# Mutating an antibody Fv against an MmcQ/YjbR family protein

The binder covers a patch of helices, a short strand and loops on the target, an MmcQ/YjbR family DNA-binding protein from *Coprobacillus cateniformis*. This surface mixes hydrophobic side chains with polar and charged ones.

Target sequence, possibly a single domain: MKTRQEIITYCLTYQNVYEDYPFSDTNWTCMRHHENHKIFAWIFERNGSIWVNVKGTKGWLDFFREKYKSVVPGYHLSKEHWNSIILDGTVDPKDIEIMIQESYDITLVKRKRK

Starting Fv: VH: EVQLVQSGAEVKKPGESLKISCRGSGYTSDIHQDGWVRQMPGKGLEWMGIIVPLISLIRYSPSFQGQVTISADKSINTAYLQWSSLKASDTAMYYCARVELSRSRELTRKEYWGQGTLVTVSS VL: DIQMTQSPSSLSASVGDRVTITCRASQSVYLSLNWYQQKPGKTPKLLIYAASYLYSGVPSRFSGSGSGTDFTLTISSLQPEDFATYYCQQSRGPSSYSFGQGTKVEIK

A model of the two together, with the target as the first chain:
Amino acid sequence: MKTRQEIITYCLTYQNVYEDYPFSDTNWTCMRHHENHKIFAWIFERNGSIWVNVKGTKGWLDFFREKYKSVVPGYHLSKEHWNSIILDGTVDPKDIEIMIQESYDITLVKRKRK
Amino acid sequence: EVQLVQSGAEVKKPGESLKISCRGSGYTSDIHQDGWVRQMPGKGLEWMGIIVPLISLIRYSPSFQGQVTISADKSINTAYLQWSSLKASDTAMYYCARVELSRSRELTRKEYWGQGTLVTVSS
Amino acid sequence: DIQMTQSPSSLSASVGDRVTITCRASQSVYLSLNWYQQKPGKTPKLLIYAASYLYSGVPSRFSGSGSGTDFTLTISSLQPEDFATYYCQQSRGPSSYSFGQGTKVEIK
Repeated sequence: MKTRQEIITYCLTYQNVYEDYPFSDTNWTCMRHHENHKIFAWIFERNGSIWVNVKGTKGWLDFFREKYKSVVPGYHLSKEHWNSIILDGTVDPKDIEIMIQESYDITLVKRKRK
Repeated sequence: EVQLVQSGAEVKKPGESLKISCRGSGYTSDIHQDGWVRQMPGKGLEWMGIIVPLISLIRYSPSFQGQVTISADKSINTAYLQWSSLKASDTAMYYCARVELSRSRELTRKEYWGQGTLVTVSS
Repeated sequence: DIQMTQSPSSLSASVGDRVTITCRASQSVYLSLNWYQQKPGKTPKLLIYAASYLYSGVPSRFSGSGSGTDFTLTISSLQPEDFATYYCQQSRGPSSYSFGQGTKVEIK
């Protein structure tokens, strides 16, 4: 899993999600829940690779940063809540799926009324 | 209108091979995933696995990993479920289900089911 | 592998009754929980997705609630066409789908 289209399509396989472009710079793709419109993945090109920003709990964020040189604190996001996955071929695709799955799970929260 | 049409009922003997199909028609321009569900006589629904043909993604339930093969032919919008050697315990109704994957905020979940394929395996 | 356990396995009810079916997951599935209806000899029909959202065309007497490990399907006033078997399904992603064992709702 290395290309923008591969990651976007994989994210679309999760239930009730959509692809969005919140900025005029279309390099920044975000993947959102239909239910609450929260973002669970950012997908962008940087330094010749596709990067994926994913949300995670502290334990999992730290674990993957230690396991992979290509998993770093979230680019342009809270380093306490986000990692960036650099899709340079060095991160195991199963672990990419685990990180996206966690981000999807923890961002699917009930909308507040009012 | 999107429809999923499954291949007809099958009567087979233990040890025979079988490949059943699920063909979609109607709007097929969107990305989709196709799932297979088993229902043994008088029993509940069991998820078997899915395929996302666009990216060649296939995932199996642990109970079905190595027991069946899921595949697709994008050119004819068809998904397949296949056994290399049937057992009497494979006697069941087999459903396919499709979820269309939306690229747009305006589109909500669309899910379709095939009519089912009854597979009977007996000596 | 996430086990989904429904309760009760069957129930008898009269038209107009309020019916409640529960589903428990062996580990958190967050809000990734669907409910299906199946009538004898028919294909399953999606009722509720993401724990509480009604699928298109589903009557408003159906509602879903819960999160994490405990979920509930409620039928506020049972109608004759609602006598069926109901299944919960966790839907956390392609590698972890599983169904509950089903709850049969029969006429009293």

Residues are numbered sequentially along each chain, not by an antibody scheme. Those marked heavy or light are the binder's, and all others are the target's. Every structure and outcome here is computed, with no experimental confirmation. Each step mutates the running best, initially the starting Fv, and is compared with it.

## Step 1: heavy R105Q

Q: What happens when heavy Arg105 in CDR-H3 becomes a shorter, uncharged glutamine?

A: The mutation is predicted to be neutral. Arginine lies against Tyr18 and His37 and hydrogen bonds to the histidine, while glutamine keeps only Tyr18. The His37 contact therefore seems dispensable. The running best is unchanged.

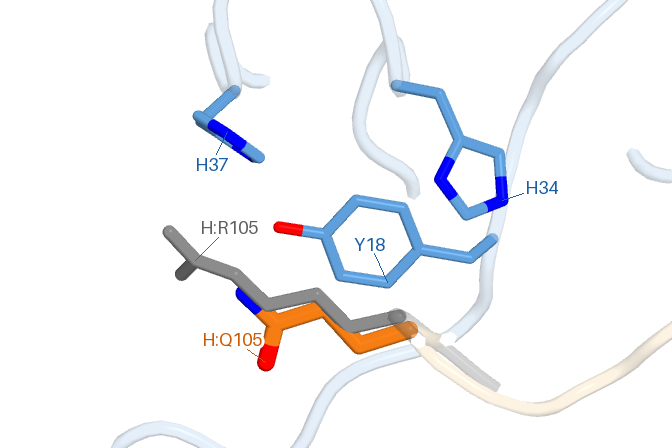
Heavy R105Q near Tyr18, His34 and His37, with the old side chain gray, the new one orange and target residues blue. Dashes in these pictures mark polar contacts in a single prediction; the text goes by what most predictions agree on, which may be fewer bonds.

## Step 2: heavy R103H

Q: How does histidine fare in place of heavy Arg103, also in CDR-H3?

A: The modelled interface holds level. A salt bridge with Glu19 becomes a hydrogen bond to the same residue, suggesting that a polar partner serves about as well as a charged one. Arginine stays.

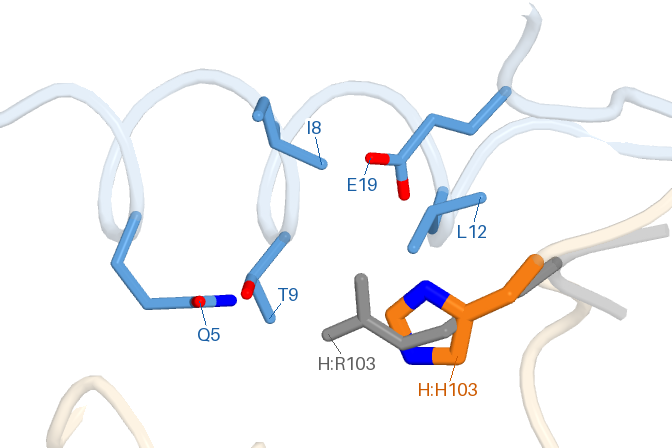
Heavy R103H with Gln5, Ile8, Thr9, Leu12 and Glu19.

## Step 3: light Y97F

Q: What follows from removing the hydroxyl of light Tyr97 in CDR-L3?

A: Predicted binding is about the same. Tyrosine hydrogen bonds to Gln15, whereas phenylalanine has no persistent target contact. That bond apparently adds little, and the mutation is not kept.

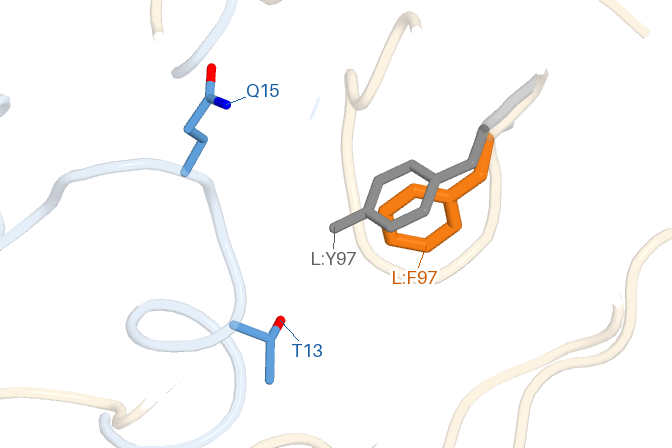
Light Y97F beside Thr13 and Gln15.

## Step 4: heavy S104L

Q: What does a bulkier leucine do in place of heavy Ser104 in CDR-H3?

A: It is predicted to be neutral. Both residues only graze Tyr18 and His34, so the added hydrophobic surface probably finds nothing to cover. Serine remains.

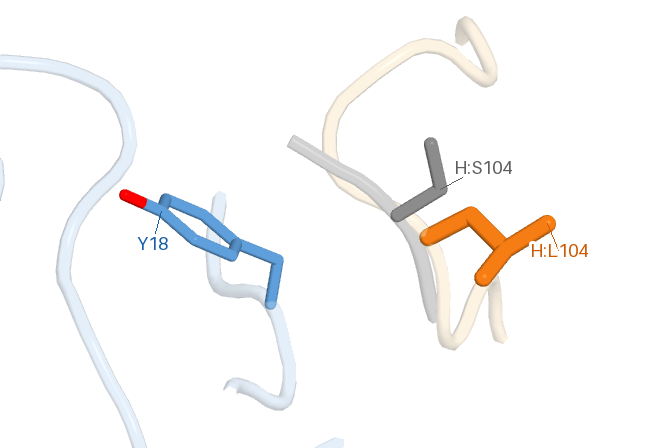
Heavy S104L near Tyr18.

## Step 5: heavy V52Q

Q: How does the design respond when heavy Val52 in CDR-H2 becomes glutamine?

A: It is neither a better nor a poorer predicted binder. Valine rests on Thr13, and the longer glutamine also reaches Thr9, a helical turn away. The cost of partly burying a polar amide may offset the extra contact. Valine is retained.

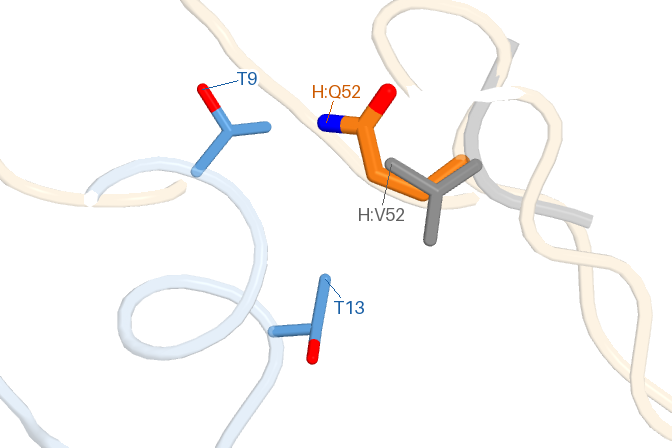
Heavy V52Q with Thr9 and Thr13.

## Step 6: heavy R109G

Q: What happens if heavy Arg109 in CDR-H3 loses its side chain to become glycine?

A: The predicted effect is neutral. The hydrogen bond to Gln15 disappears, and glycine merely brushes Asn16. As in step 3, a single bond to Gln15 looks expendable. The starting Fv is still the running best.

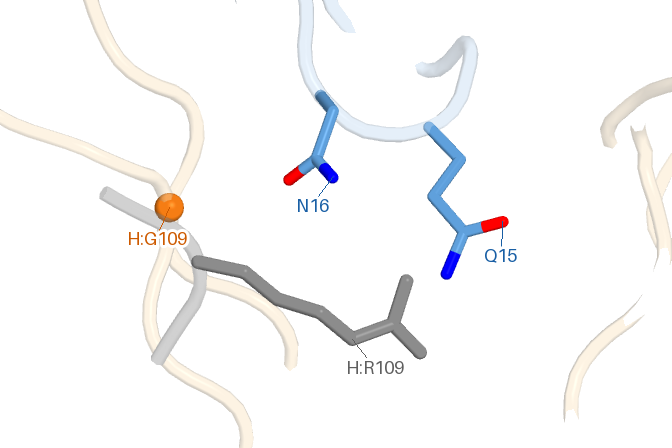
Heavy R109G beside Gln15 and Asn16.

## Step 7: heavy L101D

Q: How does aspartate fare in place of heavy Leu101 in CDR-H3?

A: The modelled interface deteriorates sharply. Leucine sits against Leu12 and Thr13, but with aspartate the binder cannot be placed reliably, so its new contacts are unknown. A likely cause is that hydrophobic packing gives way to a charge that is costly to bury. Leucine stays.

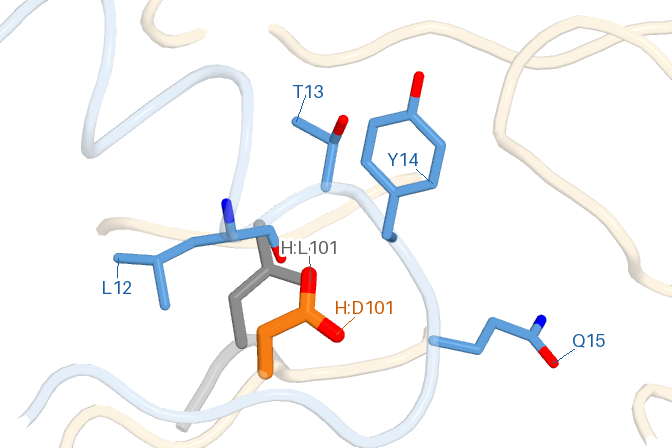
Heavy L101D with Leu12, Thr13, Tyr14 and Gln15.

## Step 8: light P94I

Q: What does isoleucine do in place of light Pro94 in CDR-L3?

A: The mutation is predicted to be beneficial. Proline hardly reaches Thr13, while isoleucine nestles against Tyr10, Thr13 and Tyr14. Its branched hydrocarbon suits aromatic rings and a threonine methyl, which plausibly outweighs the lost backbone hydrogen bond from light Arg92 to Gln101. This becomes the running best.

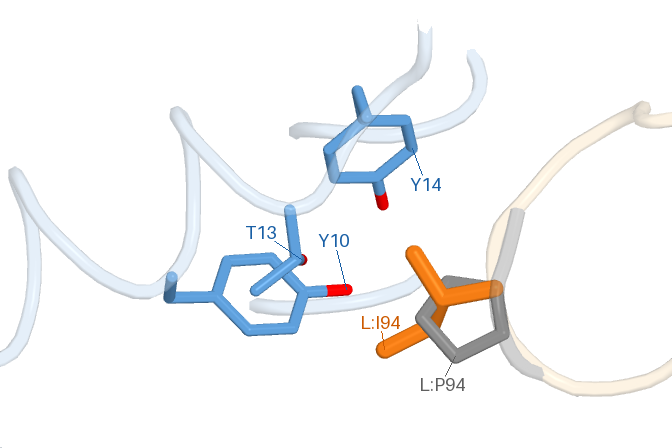
Light P94I with Tyr10, Thr13 and Tyr14.

## Step 9: light S91N

Q: What follows when light Ser91 in CDR-L3 becomes asparagine?

A: The modelled interface shows no clear change. Serine rests against Gln15, and asparagine hydrogen bonds to it. Elsewhere, the heavy chain gains contacts with Gln5, Glu6 and Glu19, while the light chain loses some with Glu35 and Val109, so the shifts may cancel. The mutation is set aside.

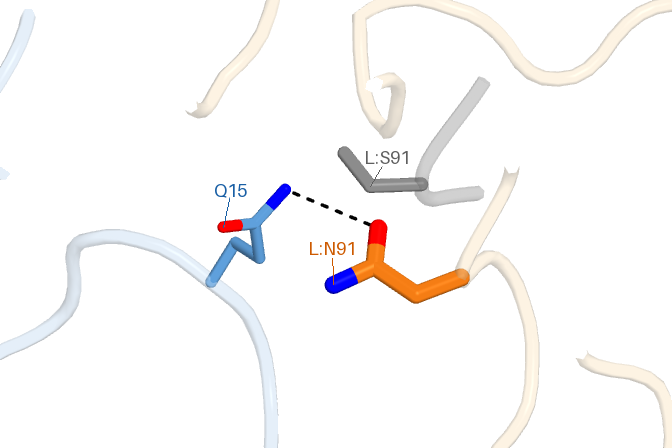
Light S91N beside Gln15.

## Step 10: light L31M

Q: How does methionine compare with light Leu31 in CDR-L1?

A: It gives a poorer predicted binder. Leucine lies along Leu108, Val109 and Lys110. Methionine misses Val109, and light Arg92 stops packing against Asp105. The branched, less flexible leucine may fit better, although the Val109 contact also vanishes in neutral steps and cannot be the whole explanation. Leucine is kept.

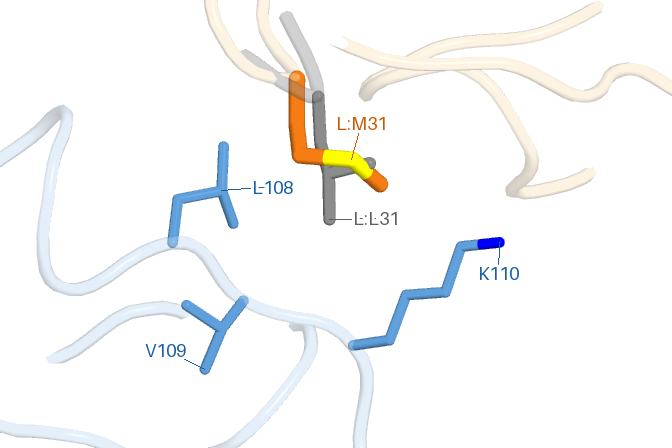
Light L31M with Leu108, Val109 and Lys110.

## Step 11: heavy L57G

Q: What happens when heavy Leu57 in CDR-H2 becomes glycine?

A: The change is predicted to be strongly deleterious. In the running best, leucine only skims Tyr10 and Thr13, yet with glycine no dependable binding arrangement emerges. Such light contacts do not explain the loss. Glycine may loosen the loop or leave a gap among its hydrophobic neighbours. The running best stands.

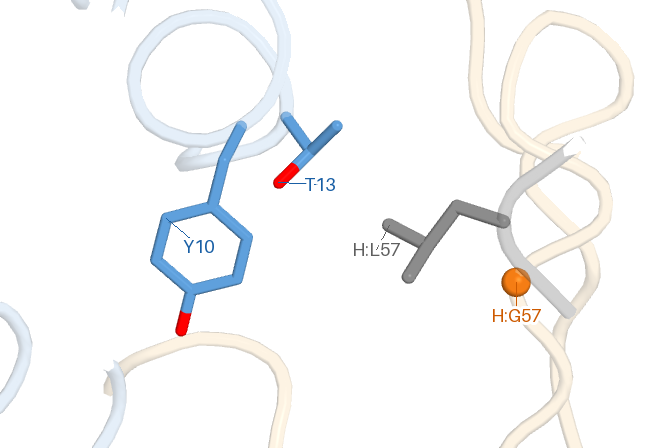
Heavy L57G near Tyr10 and Thr13.

## Step 12: light S91D

Q: How does aspartate fare in place of light Ser91 in CDR-L3?

A: The modelled interface improves. Aspartate, like serine, rests against Gln15. The heavy chain gains contacts with Gln5, Glu6 and Glu19 and loses some with Thr13, Gln15 and His37. The neutral asparagine mutation brings the same gains, so they do not explain the result. Since the two side chains are similar in size, the negative charge may matter. Light S91D joins light P94I in the running best.

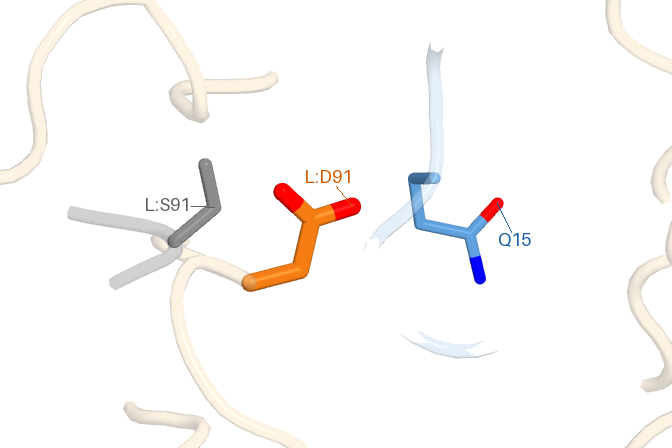
Light S91D beside Gln15.

## Step 13: heavy S102R

Q: What does a long, positive arginine do in place of heavy Ser102 in CDR-H3?

A: It is predicted to be neutral. Either residue makes only glancing contact with Leu12 and Val17, so the charge seems to find no partner. Heavy Arg105 loses a hydrogen bond to Tyr18 at no evident cost. Serine stays.

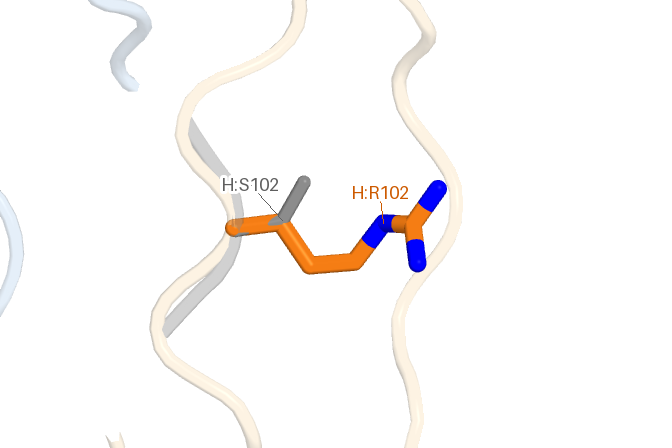
Heavy S102R, with no target residue close enough to be drawn.

## Step 14: light S52D

Q: What happens when light Ser52 in CDR-L2 becomes aspartate?

A: The result is a better predicted binder. Serine has no lasting target contact, whereas aspartate forms a salt bridge with Arg113 in the lysine- and arginine-rich tail. Matching that positive charge probably extends the interface. The mutation is carried forward.

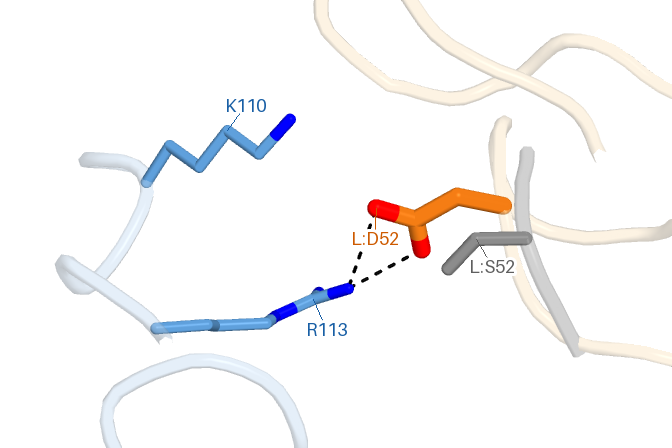
Light S52D with Lys110 and Arg113.

## The resulting design

The overall best combines light P94I, S91D and S52D with an unchanged heavy chain. It is a far better predicted binder than the starting Fv, and its interface is modelled with confidence.

Final Fv: VH: EVQLVQSGAEVKKPGESLKISCRGSGYTSDIHQDGWVRQMPGKGLEWMGIIVPLISLIRYSPSFQGQVTISADKSINTAYLQWSSLKASDTAMYYCARVELSRSRELTRKEYWGQGTLVTVSS VL: DIQMTQSPSSLSASVGDRVTITCRASQSVYLSLNWYQQKPGKTPKLLIYAADYLYSGVPSRFSGSGSGTDFTLTISSLQPEDFATYYCQQDRGISSYSFGQGTKVEIK

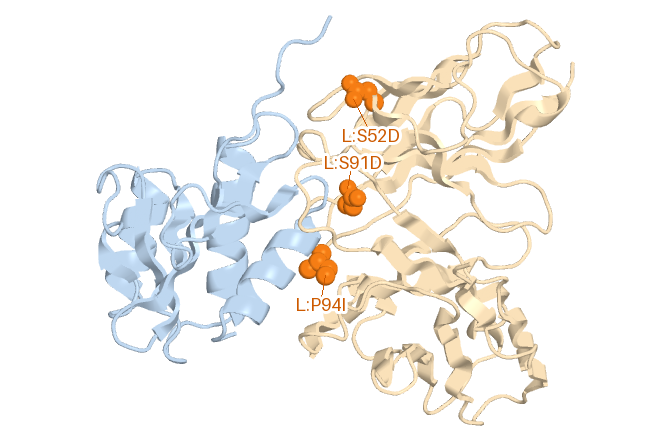
The final complex, with the target pale blue, the binder pale orange and side chains that differ from the start as orange spheres.

## What this target wants

The predictions favor hydrophobic side chains along the helix bearing Tyr10, Leu12 and Thr13. Heavy Leu101 and Leu57 appear to carry this part of the interface, alongside heavy Ile55. Light Ile94 adds to it, though in the final model it packs only against Thr13.

Near the basic tail, they favor leucine at light 31 and aspartate at light 52, opposite Arg113. Aspartate is also preferred to serine or asparagine at light 91, for less certain reasons. Salt bridges from heavy Arg59 to Glu97 and light Arg92 to Asp105 appear in both the starting and final models, but neither is tested by mutation.

The predictions argue against aspartate at heavy 101, glycine at heavy 57 and methionine at light 31. They show little reward for extra bulk at heavy 102 or 104, or for individual hydrogen bonds to Gln15.